The target was the membrane-bound proton-translocating pyrophosphatase from Oceanicaulis, possibly a single domain of it.

Target sequence: MREFGEDETCPRNVDVPSIVVPVESHHYLYGYAFVTPRICLARGVSETRFIERLHFMVDVMVRSAHRHPFHMDDQGVIDREATREVLLSALGEVVDPAQIERLDLLGSDIRPMN

Starting nanobody, numbered sequentially rather than by an antibody scheme: QVQLQESGGGLVQAGGSLRLSCAAAGRTSSIQIMGWFRQAPGKEREFVGTMVWSSGKTYYADSVKGRFIISRDNAKNTVYLQMNSLKPEDTAVYYCAATAVDLRSGSSYLYWGQGTQVTVSS

The two are predicted to dock like this:
């Protein structure tokens, strides 16, 4: 569900593998979200130099998501802004946050525990 | 849980070619990214290139772009580094690296091979 308009607004992006993050609802584990992060690079940032850190970026995002599970709202929808903020904060541990123009979250499928 | 073994290093004359292999064993289905780093004596380890496993997309350091090619054999869980037009400054120990994510637990690990020496004589 990520095709419409996204490449046009993010011409310089980094292909990040999908990650699985826990989702909480009403103080208990509801299930897992399959999230495909797309990192849009700020002007002047070298894609090659940025991608040198990809191994560490995936590691830190996964670890952070498991310490700070995502929250599902009353409508059964993941709070995308809170999720984006958790992942951006994690990325800041391994890259300069100024190098990231935007983080988009694509194809967020939720799989219940059962 | 993932073991990486490099091979294919050796001595080669400037302008020559060499192909490195990195075979992965263990819980290889968890691998998300595989790639190559290198370290010359007295220098810090530097990025050479990597492949995102799901898409096959590759990225290279500027110093090797156009000369080095990363490819894979999914059936053997093996990544290759084809090094062409080799220069003396390419002399280094080349390390394979893999980022693996256990999707059930969400744990993530960075694994390194033991390295293989590449020496380019002038």
């Amino acid at each position: 569900m990520r095709e419409f308009g996204e490449d046009e607004t993010c011409p310089r992006n980094v292909d990040v593998p999908s990650i699985v993050v826990p989702v909480e609802s009403h103080h208990y584990l509801y299930g897992y979200a399959f999230v495909t992060p797309r990192i849009c690079l700020a002007r002047g940032v070298s894609e090659t130099r940025f991608i040198e850190r990809l191994h560490f970026m995936v590691d830190v995002m996964v670890r952070s998501a498991h310490r700070h599970p995502f929250h599902m709202d009353d409508q059964g929808v993941i709070d995308r802004e809170a999720t984006r903020e958790v992942l951006l904060s994690a990325l800041g541990e391994v890259v300069d946050p100024a190098q990231i123009e935007r983080l988009d979250l694509l194809g967020s499928d939720i799989r219940p525990m059962n | 849980q993932v073991q990486l073994q490099e091979s294919g290093g050796g001595l080669v004359q400037a302008g020559g070619s060499l192909r490195l292999s990195c075979a992965a064993a263990g819980r290889t289905s968890s691998i998300q990214i595989m790639g190559w780093f290198r370290q010359a004596p007295g220098k810090e380890r530097e990025f050479v290139g990597t492949m995102v496993w799901s898409s096959g997309k590759t990225y290279y350091a500027d110093s090797v772009k156009g000369r080095f090619i990363i490819s894979r054999d999914n059936a053997k869980n093996t990544v290759y580094l084809q090094m062409n037009s080799l220069k003396p400054e390419d002399t280094a120990v080349y390390y394979c690296a893999a980022t693996a994510v256990d999707l059930r637990s969400g744990s993530s690990y960075l694994y390194w091979g033991q390295g293989t020496q590449v020496t380019v004589s002038s």

Nothing here was measured; every structure and outcome is a prediction.

The first design, I33F/S108K, was predicted to be strongly deleterious relative to the starting nanobody, which remained the baseline. In CDR1, I33 had rested against target P17, L54, H55 and V58, while S108 in CDR3 had hydrogen-bonded to target D59. The variant could not be placed reliably on the target. Both new side chains were larger and may have crowded the interface, but neither was tested alone.

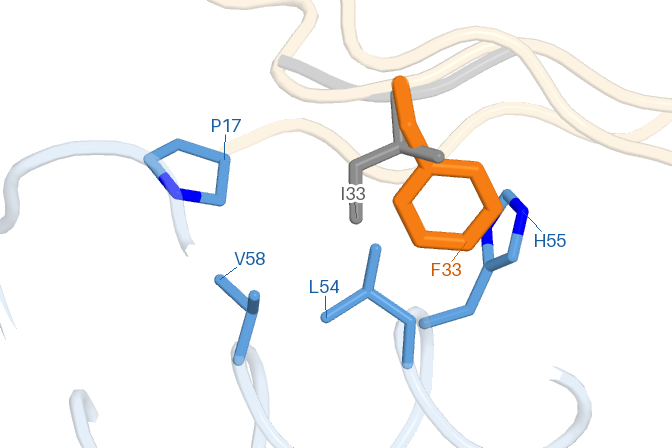
I33F laid onto the earlier pose near target P17, L54, H55 and V58, with the old side chain gray, the new one orange and target residues blue. Each close-up shows one of several predicted models, with close polar atoms joined by dashes; the description keeps to bonds found in a majority of the models.

Q32L/R104K/Y109K outperformed the baseline in silico and replaced it. Leucine at CDR1 position 32 kept glutamine's contact with target P17 and added target V58, plausibly because a nonpolar side chain suited that hydrophobic pair. In CDR3, K104 had no stable partner and K109 only grazed target D59 and R63. Packing grew around target L54, H55 and F56, although binder K65 and T99 lost hydrogen bonds. No single substitution could be credited.

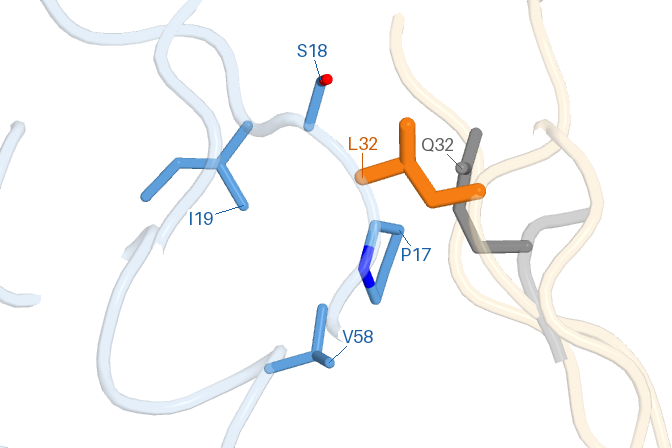
Q32L with target P17, S18, I19 and V58.

With L32W/S55N/A97G, the nanobody was far less likely to bind, by the model, and the baseline stood. No dependable pose emerged. S55 in CDR2 and A97 in CDR3 had only brushed the target, whereas L32 had lain against target P17 and V58. Tryptophan may have been too bulky there, though glycine at 97 could also have loosened the base of CDR3.

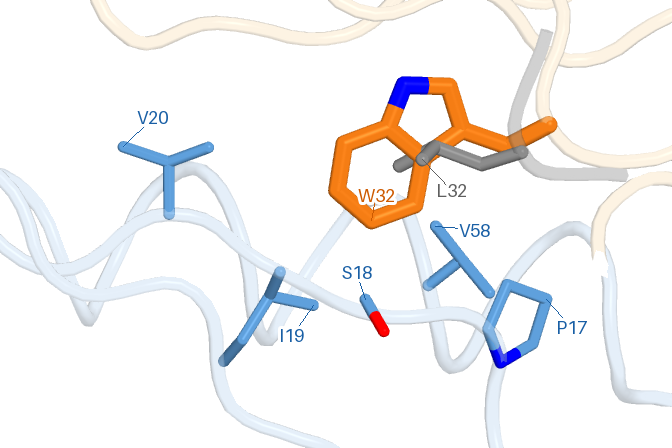
L32W with target P17, S18, I19, V20 and V58.

The CDR3 design V101M/S105L/S108M was expected to be a weaker binder and was set aside. M101 reached target V20, L105 skimmed target Y32, and M108 added target I19 to serine's contact with target V62. Meanwhile, binder T50 and Y59 lost their packing against target H55 and L54, respectively. The longer side chains may have gained peripheral contacts at the expense of the central fit.

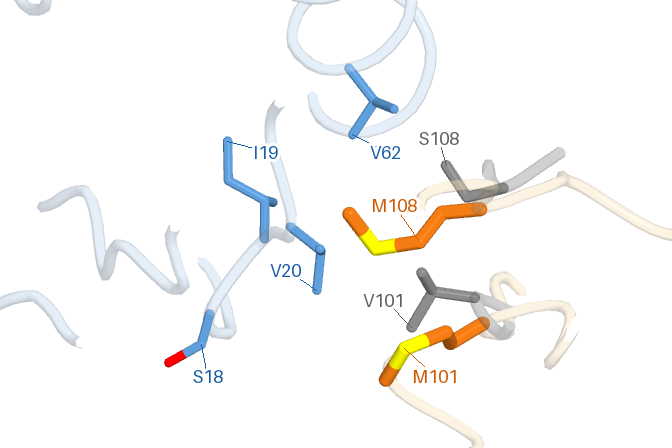
S108M and V101M with target S18, I19, V20 and V62.

G35W/G106S was predicted to be beneficial and became the baseline. G35 in CDR1 had scarcely reached target H55, but tryptophan lay against both L54 and H55, apparently filling space that glycine left empty. At CDR3 position 106, a backbone hydrogen bond to target H66 gave way to packing on the same residue. The pose shifted: binder F37 lost its packing on target H55 and F56, while binder K57 hydrogen-bonded to target N13 and leaned on D15. The gain belonged to the pair of substitutions together.

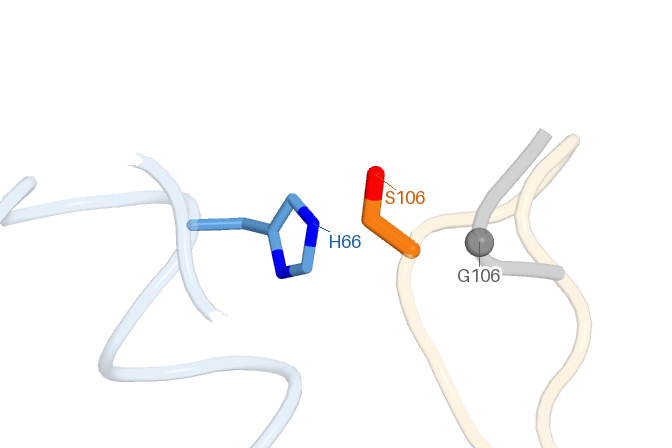
G106S with target H66, the old binder laid onto the new pose.

S108T alone made binding more likely, by the model, and was carried forward. Like serine, this CDR3 threonine packed against target D59 and hydrogen-bonded to it through both backbone and side chain. The unchanged contacts did not explain the gain. Threonine's extra methyl group may have improved the fit or steadied the loop while preserving the hydroxyl.

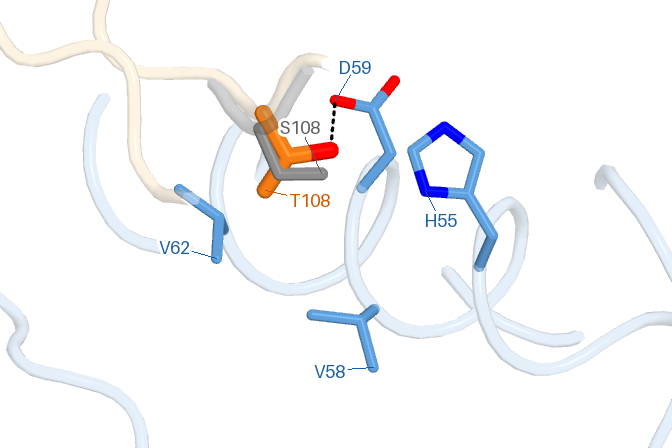
S108T with target H55, V58, D59 and V62.

Next, I33L/S105L outperformed the baseline in silico, and both substitutions were kept. L33 contacted target P17 and L54 just as isoleucine had, while L105 lightly touched target V62 and H66 where serine had no lasting contact. Binder K65 also formed a salt bridge with target E47. Subtle repacking may have helped, but S105L had also appeared in a design that underperformed, so its own value stayed uncertain.

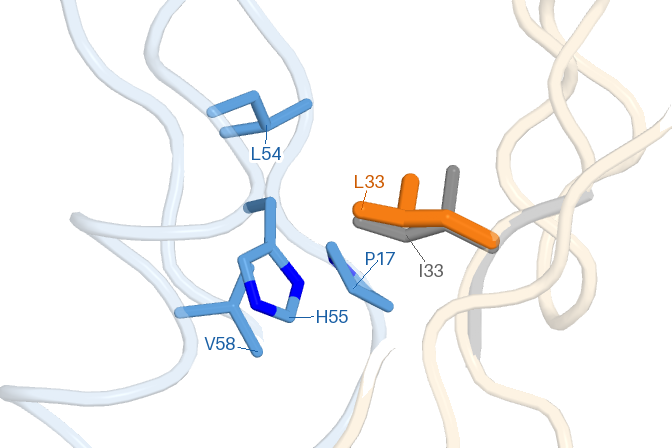
I33L with target P17, L54, H55 and V58.

V52I/K109L underperformed in silico and was not adopted. In CDR2, isoleucine extended valine's contact with target P17 to D15, while position 109 merely brushed target H55 as either lysine or leucine. Binder K57 gained a salt bridge to target D15, and binder S54 lost its hydrogen bond to the backbone of target S18. This exchange offered no clear reason for the decline.

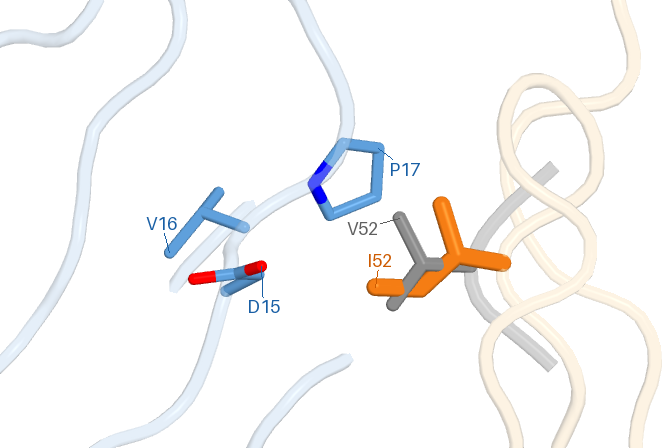
V52I with target D15, V16 and P17.

V52I/Y59M was predicted to be neutral, leaving the baseline in place. In CDR2, Y59 had packed against target V14 and I51 and hydrogen-bonded to the backbone of target D15. Methionine, lacking a hydroxyl, kept only the I51 contact, while I52 spread along target D15, V16 and P17. The bond from binder S54 was again absent. Nonpolar contact seemed able to stand in for some polar contact here.

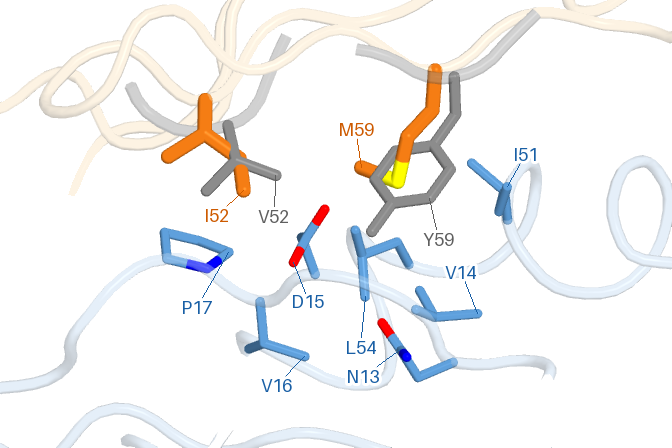
Y59M and V52I with target N13 to P17, I51 and L54.

Y59M/K109L performed about as well as the baseline in silico and was not retained. M59 lay against target V14, D15 and I51 without tyrosine's hydrogen bond, and L109 stayed at the margin of target H55. Binder K57 gained the salt bridge to target D15 as binder S54 lost its bond. Lysine at 109 was evidently dispensable in this setting.

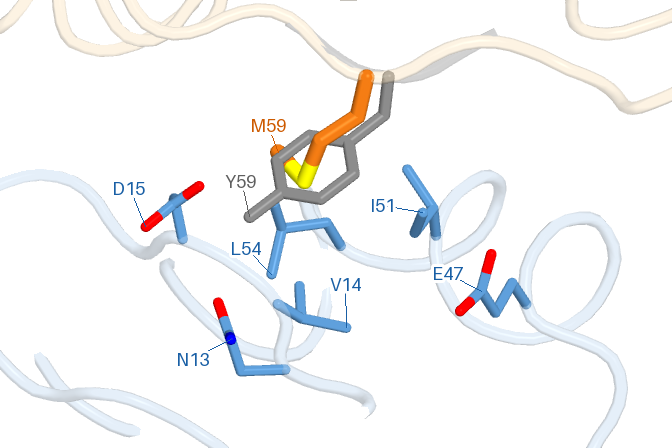
Y59M with target N13, V14, D15, E47, I51 and L54.

Combining the three as V52I/Y59M/K109L left binding about as likely, by the model, so the baseline was unchanged. I52 covered target D15 to P17, M59 packed only on target I51, and L109 remained peripheral. The binder's K57 salt bridge again appeared and its S54 bond disappeared. Since V52I/K109L had underperformed without Y59M, these effects appeared to depend on context.

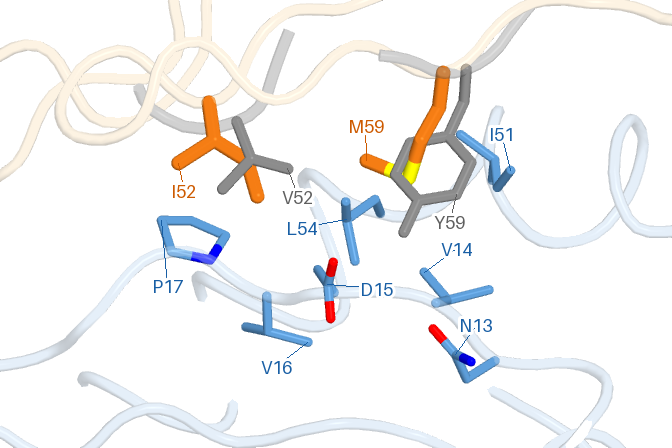
Y59M and V52I with target N13 to P17, I51 and L54.

On its own, V52I was expected to give neither a stronger nor a weaker binder and was not kept. The added carbon brought in target D15 alongside P17, with the same trade of the binder's S54 hydrogen bond for the K57 salt bridge. The site tolerated either branched side chain, so V52I alone did not account for the earlier decline with K109L.

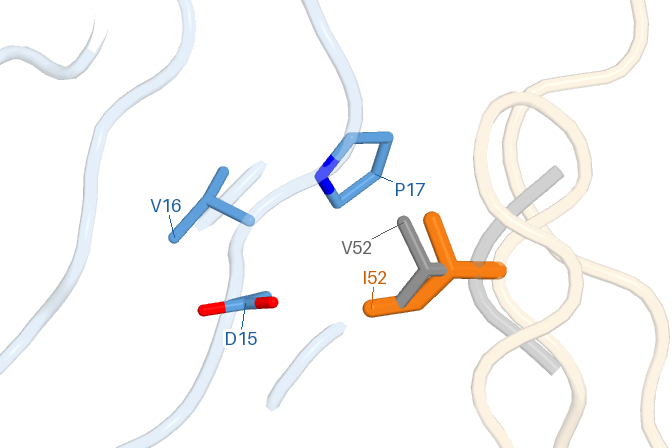
V52I with target D15, V16 and P17.

S54G/T99N was predicted to be severely deleterious and was discarded. Glycine in CDR2 gave up the hydrogen bond to the backbone of target S18. In CDR3, N99 still touched target H55 but lacked threonine's hydrogen bond to it, and binder L110 lost its H55 packing too. Neutral designs had already shed the S54 bond, which pointed to disruption around H55 as the likelier cause, although glycine could also have made CDR2 too flexible.

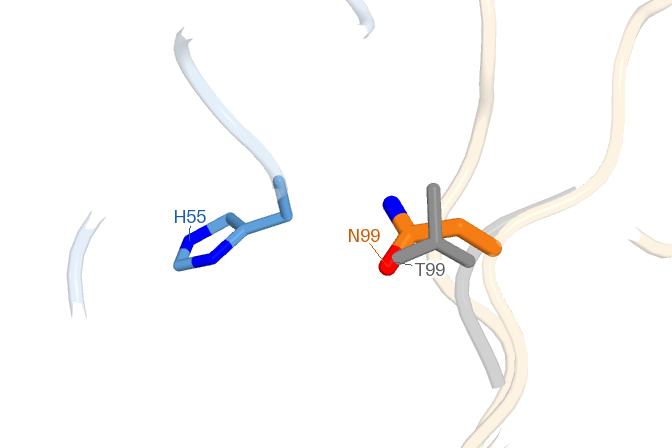
T99N with target H55.

Y59M by itself was predicted to be neutral, and the baseline held. Methionine preserved the packing on target V14 and I51 without the hydrogen bond to target D15. Binder K57 gained its salt bridge, binder S54 lost its bond, and binder D62 came close to the like-charged target E47. Hydrophobic coverage appeared to matter more at position 59 than the tyrosine hydroxyl.

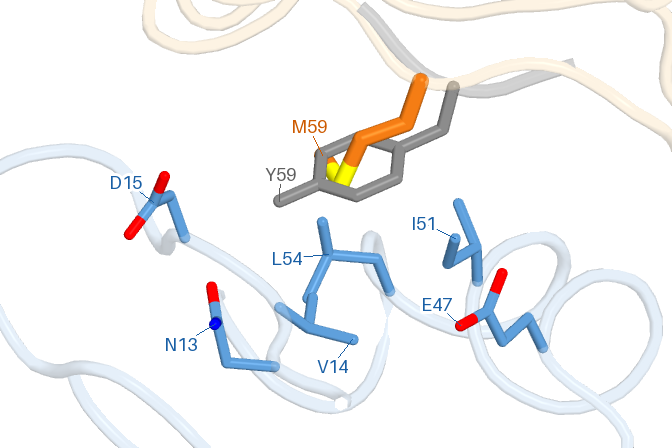
Y59M with target N13, V14, D15, E47, I51 and L54.

L32N/T50L/S106F was less likely to bind, by the model, and was dropped. N32 still met target P17, L50 in CDR2 packed on target I51 where threonine had only grazed it, and F106 took over serine's contact with target H66. However, the binder lost the hydrogen bonds from S54 and Y59 and the K65 salt bridge. The two bulkier residues may have nudged it out of register, and polar asparagine was probably a poorer partner for proline.

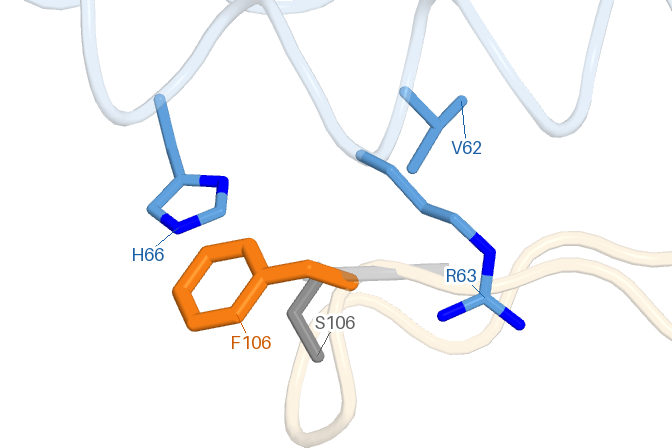
S106F with target V62, R63 and H66.

L33E/L105I/S107D was expected to be a much weaker binder and was not taken forward. It had no convincing placement on the target. L33 had sat against target P17 and L54, where burying a glutamate would probably be costly. In CDR3, L105 had been marginal and S107 had packed on target R63. Aspartate might have paired with that arginine, but any such benefit did not rescue the combination.

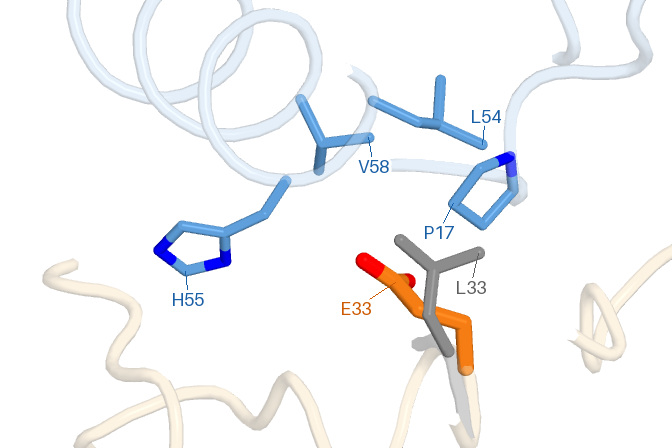
L33E laid onto the earlier pose near target P17, L54, H55 and V58.

Y59H/L110S underperformed the baseline in silico and did not replace it. Binder H59 retained the packing on target V14 and I51 and hydrogen-bonded to target E47 in place of D15. In CDR3, serine lost leucine's contact with target H55, and binder T99 lost both its hydrogen bond and its packing there. Because position 59 had tolerated methionine, uncovering H55 seemed the more probable cause.

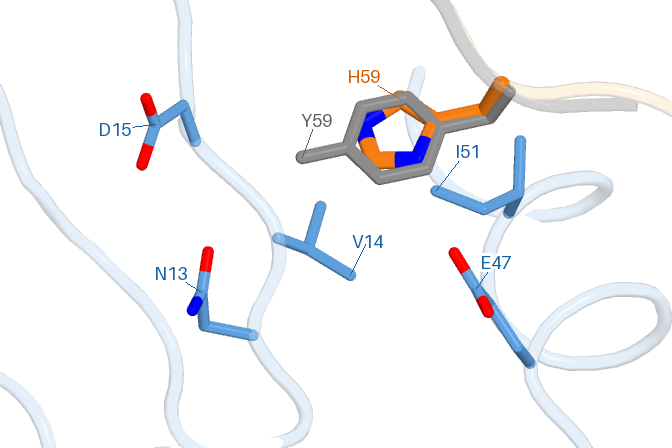
Y59H with target N13, V14, D15, E47 and I51.

L105D/S106G was predicted to be deleterious and was not kept. D105 lost leucine's light contact with target V62 and H66, while G106 gave up the packing on H66 and only skimmed V62. Binder S107 and T108 also lost their packing on target R63 and V62, respectively. This stretch of CDR3 seemed to loosen from the helix, a loss that the new salt bridge from binder K57 to target D15 did not offset.

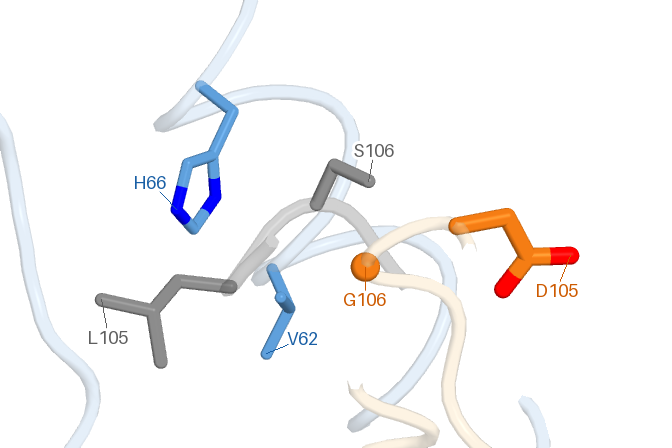
S106G and L105D with target V62 and H66.

The best design overall was the baseline established by I33L/S105L, carrying Q32L/I33L/G35W/R104K/S105L/G106S/S108T/Y109K. It was expected to be a far stronger binder than the starting nanobody, and its interface was modelled with confidence.

Final sequence: QVQLQESGGGLVQAGGSLRLSCAAAGRTSSILLMWWFRQAPGKEREFVGTMVWSSGKTYYADSVKGRFIISRDNAKNTVYLQMNSLKPEDTAVYYCAATAVDLKLSSTKLYWGQGTQVTVSS

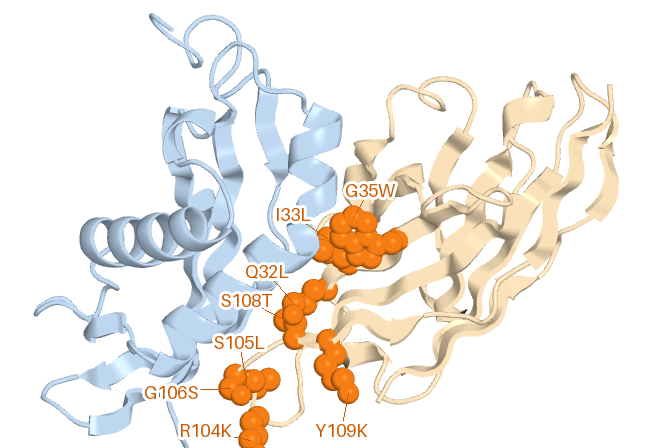
The final complex, with the target pale blue, the binder pale orange and side chains that differ from the start as orange spheres.

The predictions favored a binder that covered target P17 and the helical face around L54 and H55 with well-fitted nonpolar side chains: leucines at 32 and 33, tryptophan at 35, and valine or isoleucine at 52. Target H55 appeared central, with binder T99 supplying a hydrogen bond and L110 supplying packing. Further along the helix, small hydroxyl-bearing residues suited CDR3, with binder S106 at target H66, S107 at R63 and T108 at D59 and V62. S108T was the only gain traced to a single substitution.

At the other end, binder F47 packed on target T48, I51 and E52, and position 59 accepted tyrosine or methionine against target V14 and I51. Polar links ran from binder K57 to target N13, D62 to target T48 and K65 to target E47, whereas the hydrogen bonds from binder S54 and Y59 were dispensable.

The predictions disfavored designs that put aromatic bulk at binder positions 32 or 33, acidic residues at 33 or 105, or long side chains at 108, as well as those that stripped contacts from target H55. These cautions all came from combined substitutions, so none was established for one residue alone.